The surface covered by this 63-residue minibinder is a mostly helical face of a core-binding (CB) domain-containing protein from Bacillaceae. It combines hydrophobic side chains with several lysines and arginines, and includes a short loop.

Target sequence: MLLEDILEEYDYYCISKRFTRKTLINKRQELKQFKRFMTEKRGIVELESITTHDIKAYMRYKQKSGLKPQSIVSMLKMIRAFFLGVKKRNVSKKI

Starting binder: SEEEKKAIVEEGMKIKRNGSDEIFKVLDDNGLSLLEKLDIAIKIAEETVVKRDKVYEKMDEVQ

Co-folded model of the target and the binder:
């Protein structure tokens, strides 16, 4: 799954959850930062290519910019949601 | 006082650092899947927020 395509799927998911407009803007910005970091700093274009090392690097990058503890929660939940989507697709392929 | 404000900020920074260290330890655990690591890391991050919020409540009492 291309990281470019995750933006569209995550945006649809967020709309389905009926988040406020401010929350949607924040989540879209959070996703853009994640995608940009993985593509520009790590050279990654597919979600399945992301390892634990890449996630650790992203956490360090965000912490250097003064990330608040609540923003770490939101970031980790977003990352978890992406990999849950991959797991579901892999199960469907086996069927 | 400035000393009280400084102590509150330092306690909050220590809580944030301890939470981060715990998260990195979980991410390094070779016995866990990535989703299991993320579930535990999220719980640690949530606990860190609670602890830091309690520390910052003291700031409302400082002049």

All structures and outcomes here are computed, so every statement about binding is a prediction from a model, not a measurement.

The binder's first helix lies against target residues from Thr52 to Leu67. Its second runs from the target's Ile55 and Phe83, past Leu76 and Val73, to Pro69. Each variant mutates the binder and is compared with the working design, the best one so far, which is initially the starting sequence.

The first variant combines K37H, L38F and A41M, and comes out far behind in the prediction. In the starting binder, Leu38 rests against the target's Ile79 and Arg80, while Lys37 and Ala41 only graze the target's Thr52 and Leu76, respectively. The variant has no reliable placement on the target. Changing these neighbours together may crowd the interface, but their effects cannot be separated.

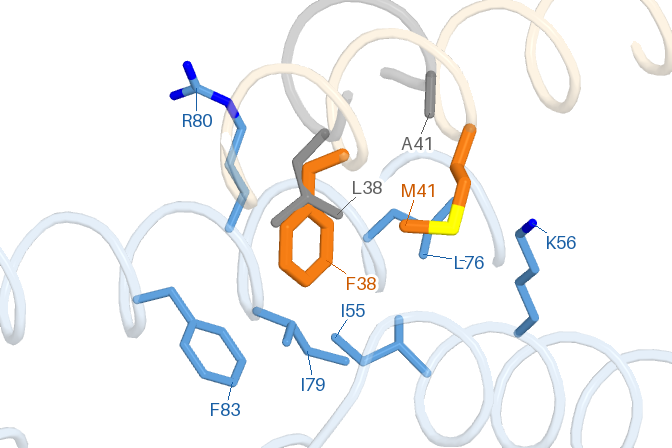
L38F and A41M near the target's Ile55, Leu76, Ile79, Arg80 and Phe83, with old side chains in gray, new ones in orange and target residues in blue. Dashes in these pictures mark polar contacts in a single prediction; some don't hold up in repeat predictions, and the text doesn't count them.

With R52W, the modelled interface improves. Near the end of the second helix, tryptophan keeps the arginine's contact with the target's Pro69, and the binder's Thr48 now meets that proline too. A broad aromatic ring probably suits the proline's nonpolar surface better than a flexible, charged chain does. Trp52 enters the working design.

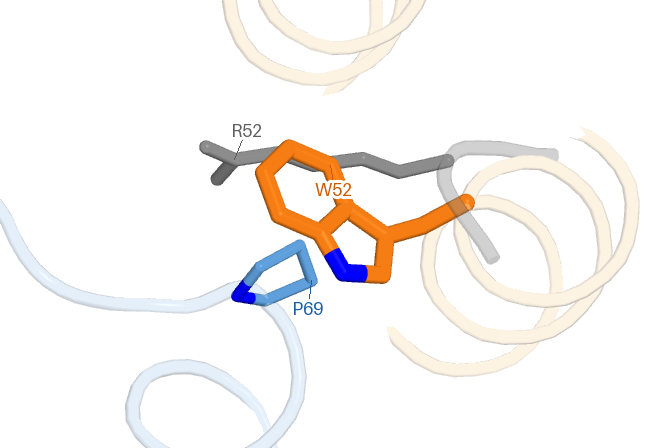
R52W beside the target's Pro69.

Combining I23N, D28K and D39S puts the next variant far behind, with no dependable predicted complex. Binder Ile23 normally covers the target's Met59, while Asp28 and Asp39 form salt bridges with the target's Lys56 and Arg80. A polar residue against methionine, or a lysine facing another lysine, could each be costly, though neither is tested alone.

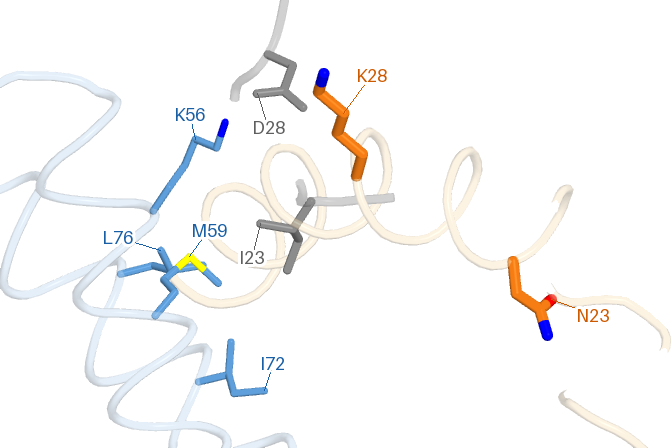
I23N and D28K, laid onto the earlier design's pose, near the target's Lys56, Met59, Ile72 and Leu76.

L34I leaves the prediction essentially level. Like leucine, isoleucine at this early position in the second helix touches the target's Ile55 and Phe83, and it also reaches Thr52. The site appears to accept either hydrophobic shape, and the added contact brings no evident benefit. The working design keeps Leu34.

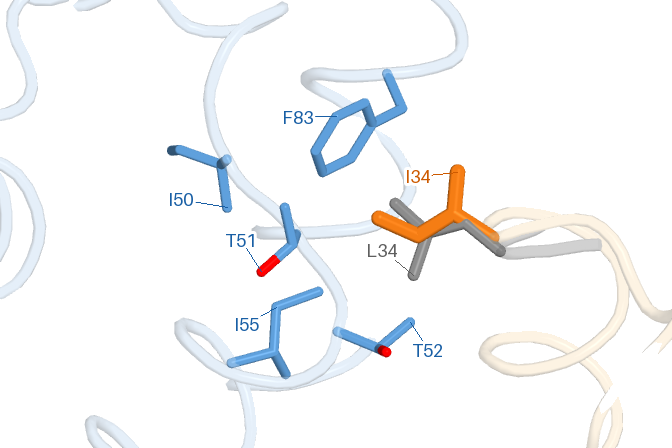
L34I among the target's Thr52, Ile55 and Phe83.

Under I23E, D39I and A45Y, the modelled interface deteriorates sharply, and the binder finds no convincing position. The mutations put a charge where Ile23 met the target's Met59, remove the salt bridge to its Arg80, and replace the small Ala45 against its Val73 with a large ring. Any of these mismatches might contribute.

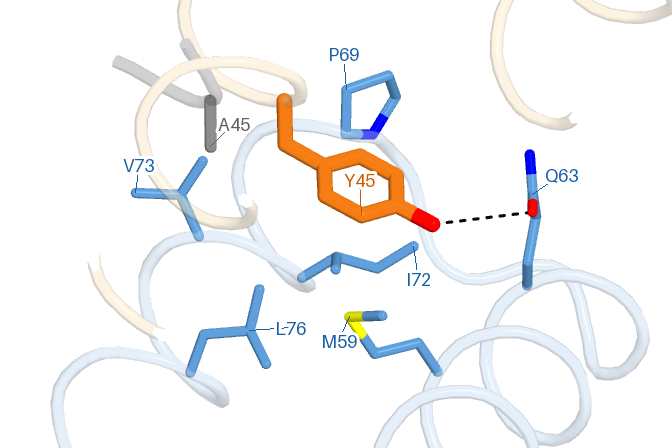
A45Y near the target's Pro69, Ile72, Val73 and Leu76.

S20P, I23L and L34K together also come out far behind in the prediction, leaving the binding arrangement uncertain. Proline cannot make Ser20's hydrogen bond to the target's Gln63 and may distort the first helix. Lysine brings a charge to the spot where Leu34 met the target's Ile55 and Phe83. The milder change opposite the target's Met59, I23L, cannot be judged in this company.

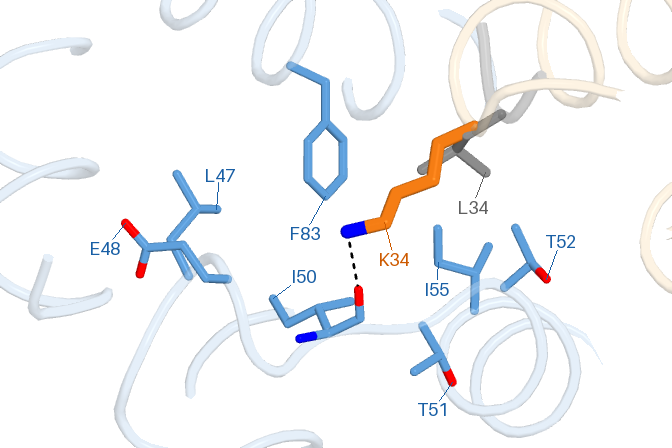
L34K near the target's Thr52, Ile55 and Phe83.

The variant carrying L34Q, I42Q and A45E falls far behind as well, and yields no trustworthy model of the complex. All three positions line the second helix: Leu34 faces the target's Ile55 and Phe83, Ile42 its Leu76, Lys77 and Arg80, and Ala45 its Val73. Making this strip polar probably removes much of the advantage of burying it.

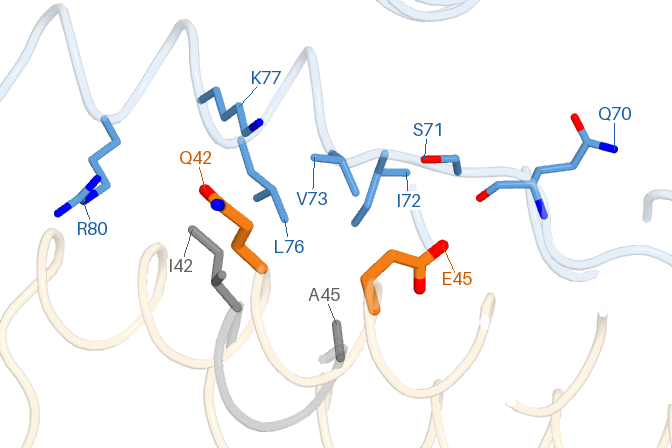
I42Q and A45E near the target's Val73, Leu76, Lys77 and Arg80.

With L27D, D39E and I42A, the modelled interface deteriorates greatly. Binder Asp27 keeps the leucine's contact with the target's Lys56, adds a salt bridge to it and hydrogen-bonds to Thr52, but the binder's Asp28 loses its own bridge to that lysine. Glu39 preserves the pairing with the target's Arg80. Ala42, however, only brushes the target's Leu76, where isoleucine also reached Lys77 and Arg80. The new polar contacts seem unable to offset the lost nonpolar bulk.

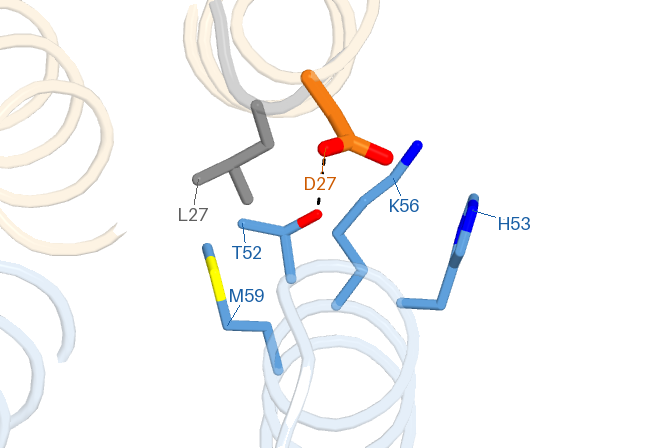
L27D beside the target's Thr52, His53, Lys56 and Met59.

D39S, A41M and V49A, all in the second helix, come out ahead in the prediction. Ser39 replaces the salt bridge to the target's Arg80 with a hydrogen bond. Met41 lies against the target's Met59 and Leu76, where alanine scarcely reached Leu76, and Ala49 retains valine's contacts with Pro69 and Gln70. The binder's Lys37 and Asp53 also gain hydrogen bonds to the target's Thr52 and Gln70, respectively.

Methionine plausibly fills spare hydrophobic space, although the gain belongs to the set. All three mutations are carried forward. A41M and D39S each appeared earlier in a variant that fell far behind, so a combination's result need not apply to each of its members.

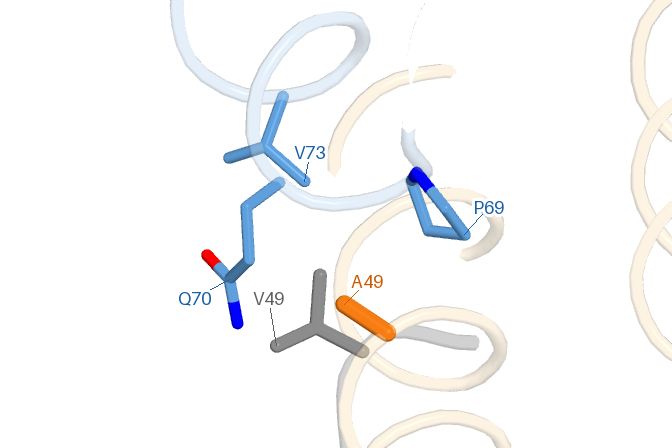
V49A beside the target's Pro69, Gln70 and Val73.

The single mutation T48E makes the modelled interface deteriorate severely. Threonine touches the target's Pro69, whereas glutamate makes no lasting contact. The first helix is affected too: binder Lys16 leaves Pro69, Ser20 loses its hydrogen bond to the target's Gln63, and Phe24 leaves its Met59. A longer, charged side chain beside the proline may shift how the whole binder sits.

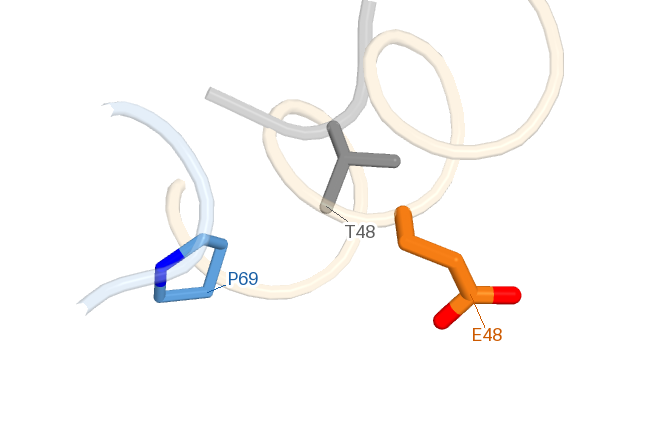
T48E beside the target's Pro69.

When K5R, F24D and L38F are made together, the modelled interface improves. Position 5, early in the first helix, has no persistent target contact with either side chain. Asp24 stays against the target's Lys56 but gives up phenylalanine's contacts with Met59 and Arg60. Phe38 keeps leucine's partners, the target's Ile79 and Arg80, and extends to Ile55, Leu76 and Phe83.

Fuller coverage of this hydrophobic patch is a likely explanation, though L38F is not isolated and was also part of the first variant, which fell far behind. The binder's Ala49 and Asp53 lose touch with the target's Gln70, but the variant still becomes the working design, with all three mutations.

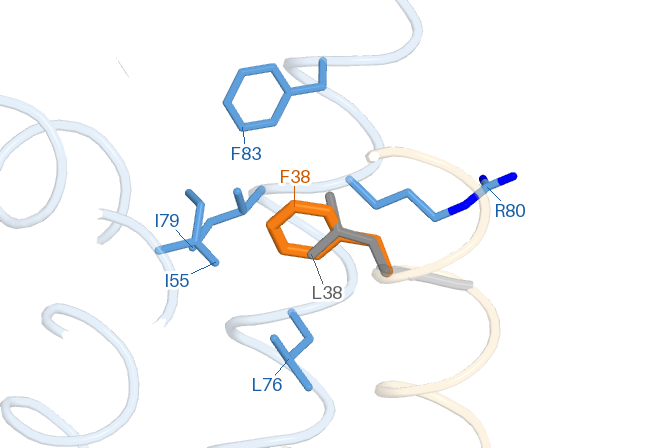
L38F among the target's Ile55, Leu76, Ile79, Arg80 and Phe83.

K16R, D24R and E46P leave the variant far behind in the prediction, without a credible docked arrangement. Binder Lys16 had hydrogen-bonded to the backbone of the target's Leu67 and touched Pro69. Arg24 now brings positive charge toward the target's Lys56. Pro46 removes glutamate's salt bridge to the target's Lys77 and may kink the second helix beside Val73.

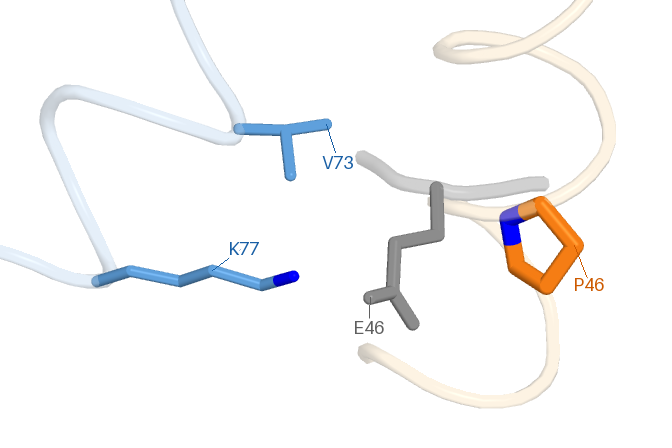
E46P, laid onto the earlier design's pose, near the target's Val73 and Lys77.

The modelled interface deteriorates heavily with S20Q, L34F and W52D. Binder Gln20 keeps the hydrogen bond to the target's Gln63 and adds contacts with Lys56 and Arg60. Phe34 spreads from the target's Phe83 to Thr51, Thr52 and Ile55. Meanwhile, Asp52 retains the target's Pro69 but loses tryptophan's contact with Lys68, and binder Lys16 loses its backbone hydrogen bond. Wider contact elsewhere apparently fails to compensate for a looser hold on the loop.

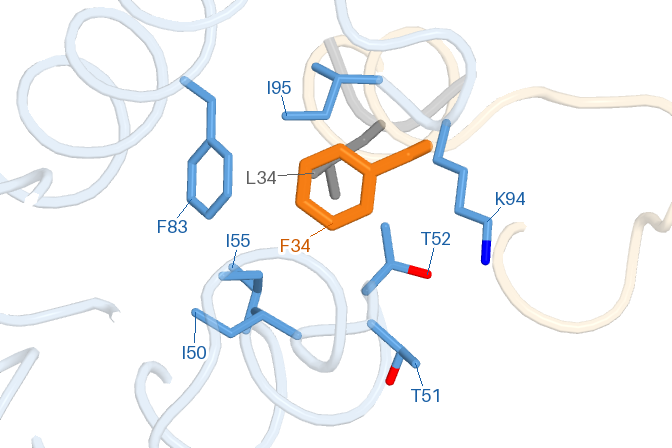
L34F near the target's Thr51, Thr52, Ile55 and Phe83.

Next, L35V, E46D and A49V come out behind in the prediction. Binder Val35 touches only the target's Leu84, where leucine also reached Phe83 and Lys87. Asp46 stays against the target's Val73 but lacks the salt bridge to Lys77. Val49 adds the target's Gln70 to its Pro69 contact. The two shortened side chains may simply lack the necessary reach.

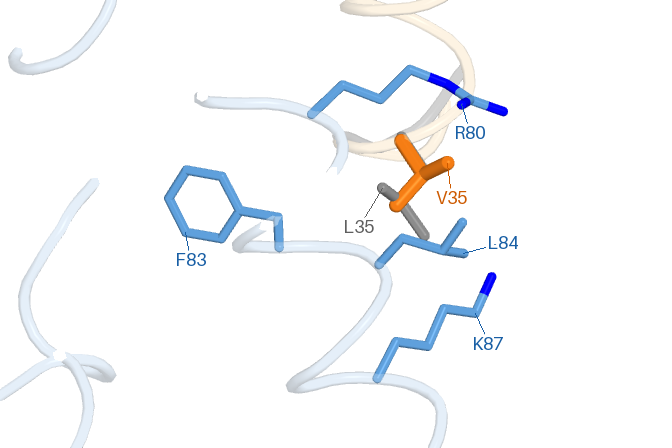
L35V near the target's Arg80, Phe83, Leu84 and Lys87.

On its own, W52K causes the modelled interface to deteriorate. Lysine still touches the target's Pro69, but no longer Lys68. The binder's Lys16 and Thr48 both lose the proline, and Lys16 also loses its hydrogen bond to the target's Leu67 backbone. Together with R52W, this suggests that the aromatic ring steadies neighbouring contacts better than a long, positive side chain can.

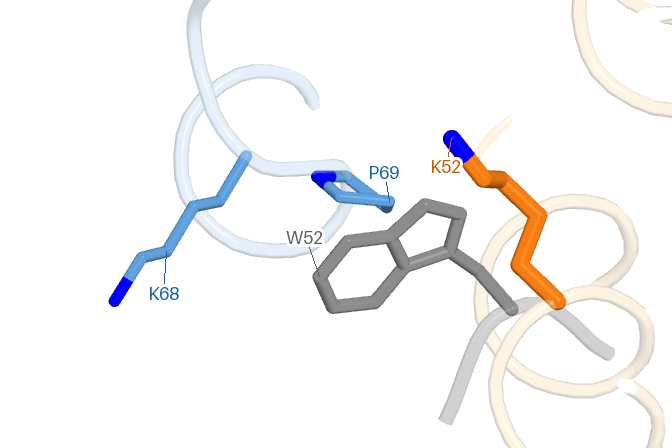
W52K beside the target's Lys68 and Pro69.

D28V, I42A and E46D come out far behind in the prediction. Binder Val28 and Asp46 lack the salt bridges their predecessors made to the target's Lys56 and Lys77. Ala42 only skims the target's Leu76 and Lys77 and no longer meets Arg80. Hydrogen bonds from the first helix to the target's Gln63 and Leu67 also disappear. Lost charge pairing and lost bulk could both be responsible.

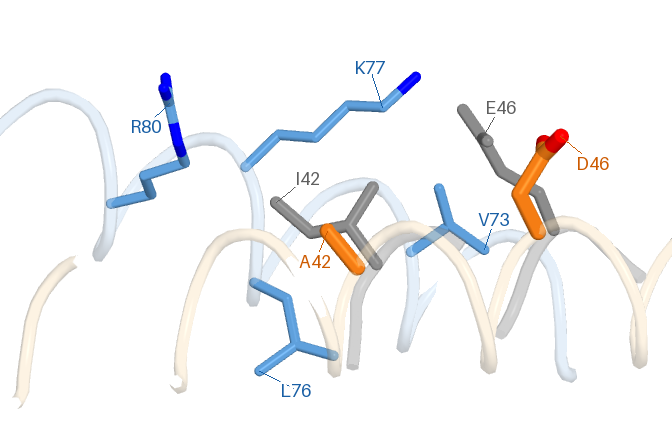
I42A and E46D near the target's Val73, Leu76, Lys77 and Arg80.

With I42L alone, the modelled interface deteriorates drastically. Leucine keeps the target's Leu76 and Lys77 but exchanges Arg80 for Val73. In the first helix, Ser20's hydrogen bond moves from the target's Gln63 to Lys56, Asp24 gains a salt bridge to that lysine, and Lys16 releases the Leu67 backbone. Leucine and isoleucine are isomers, so the position of the branch probably matters here for seating the binder.

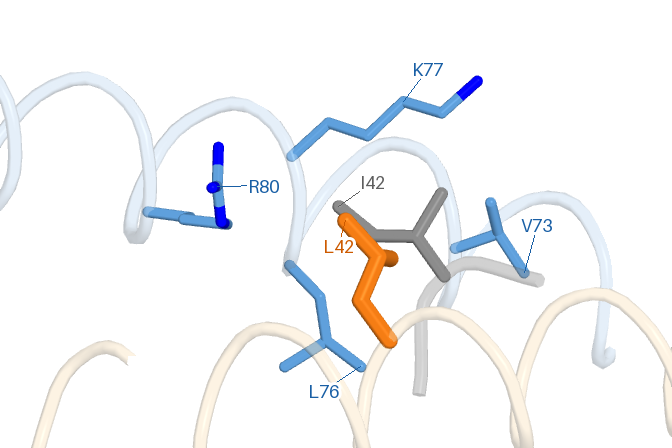
I42L among the target's Val73, Leu76, Lys77 and Arg80.

The best design overall is therefore the working design carrying K5R, F24D, L38F, D39S, A41M, V49A and R52W. It comes out far ahead of the starting binder in the prediction, with a confidently modelled interface.

Final binder: SEEERKAIVEEGMKIKRNGSDEIDKVLDDNGLSLLEKFSIMIKIAEETAVKWDKVYEKMDEVQ

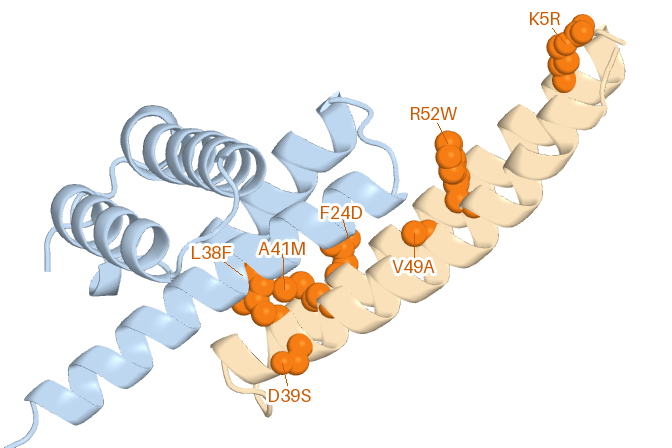
The final complex, with the target in pale blue, the binder in pale orange and side chains that differ from the start as orange spheres.

Against this target, the predictions favor a closely fitted hydrophobic face on the binder's second helix. Phe38 and Met41, each adopted within a group of mutations, cover the patch around the target's Leu76. Position 42 prefers isoleucine, even over leucine. Leucine or isoleucine serves at 34, and Leu35 and the small Ala45 complete the strip. At the target's Lys68 and Pro69, the predictions favor tryptophan at binder position 52 and threonine over glutamate at 48.

Around this core, the best model retains Ile23 and Leu27 as nonpolar contacts, hydrogen bonds from Lys16 and Ser20 to the target's Leu67 backbone and Gln63, and salt bridges from Asp28 and Glu46 to its Lys56 and Lys77. Serine at 39 appears sufficient opposite the target's Arg80. On the weaker evidence of combined mutations, the predictions argue against polar residues in the hydrophobic strip, prolines within the helices, positive charge facing the target's Lys56, and shorter side chains at binder positions 35, 42 and 46.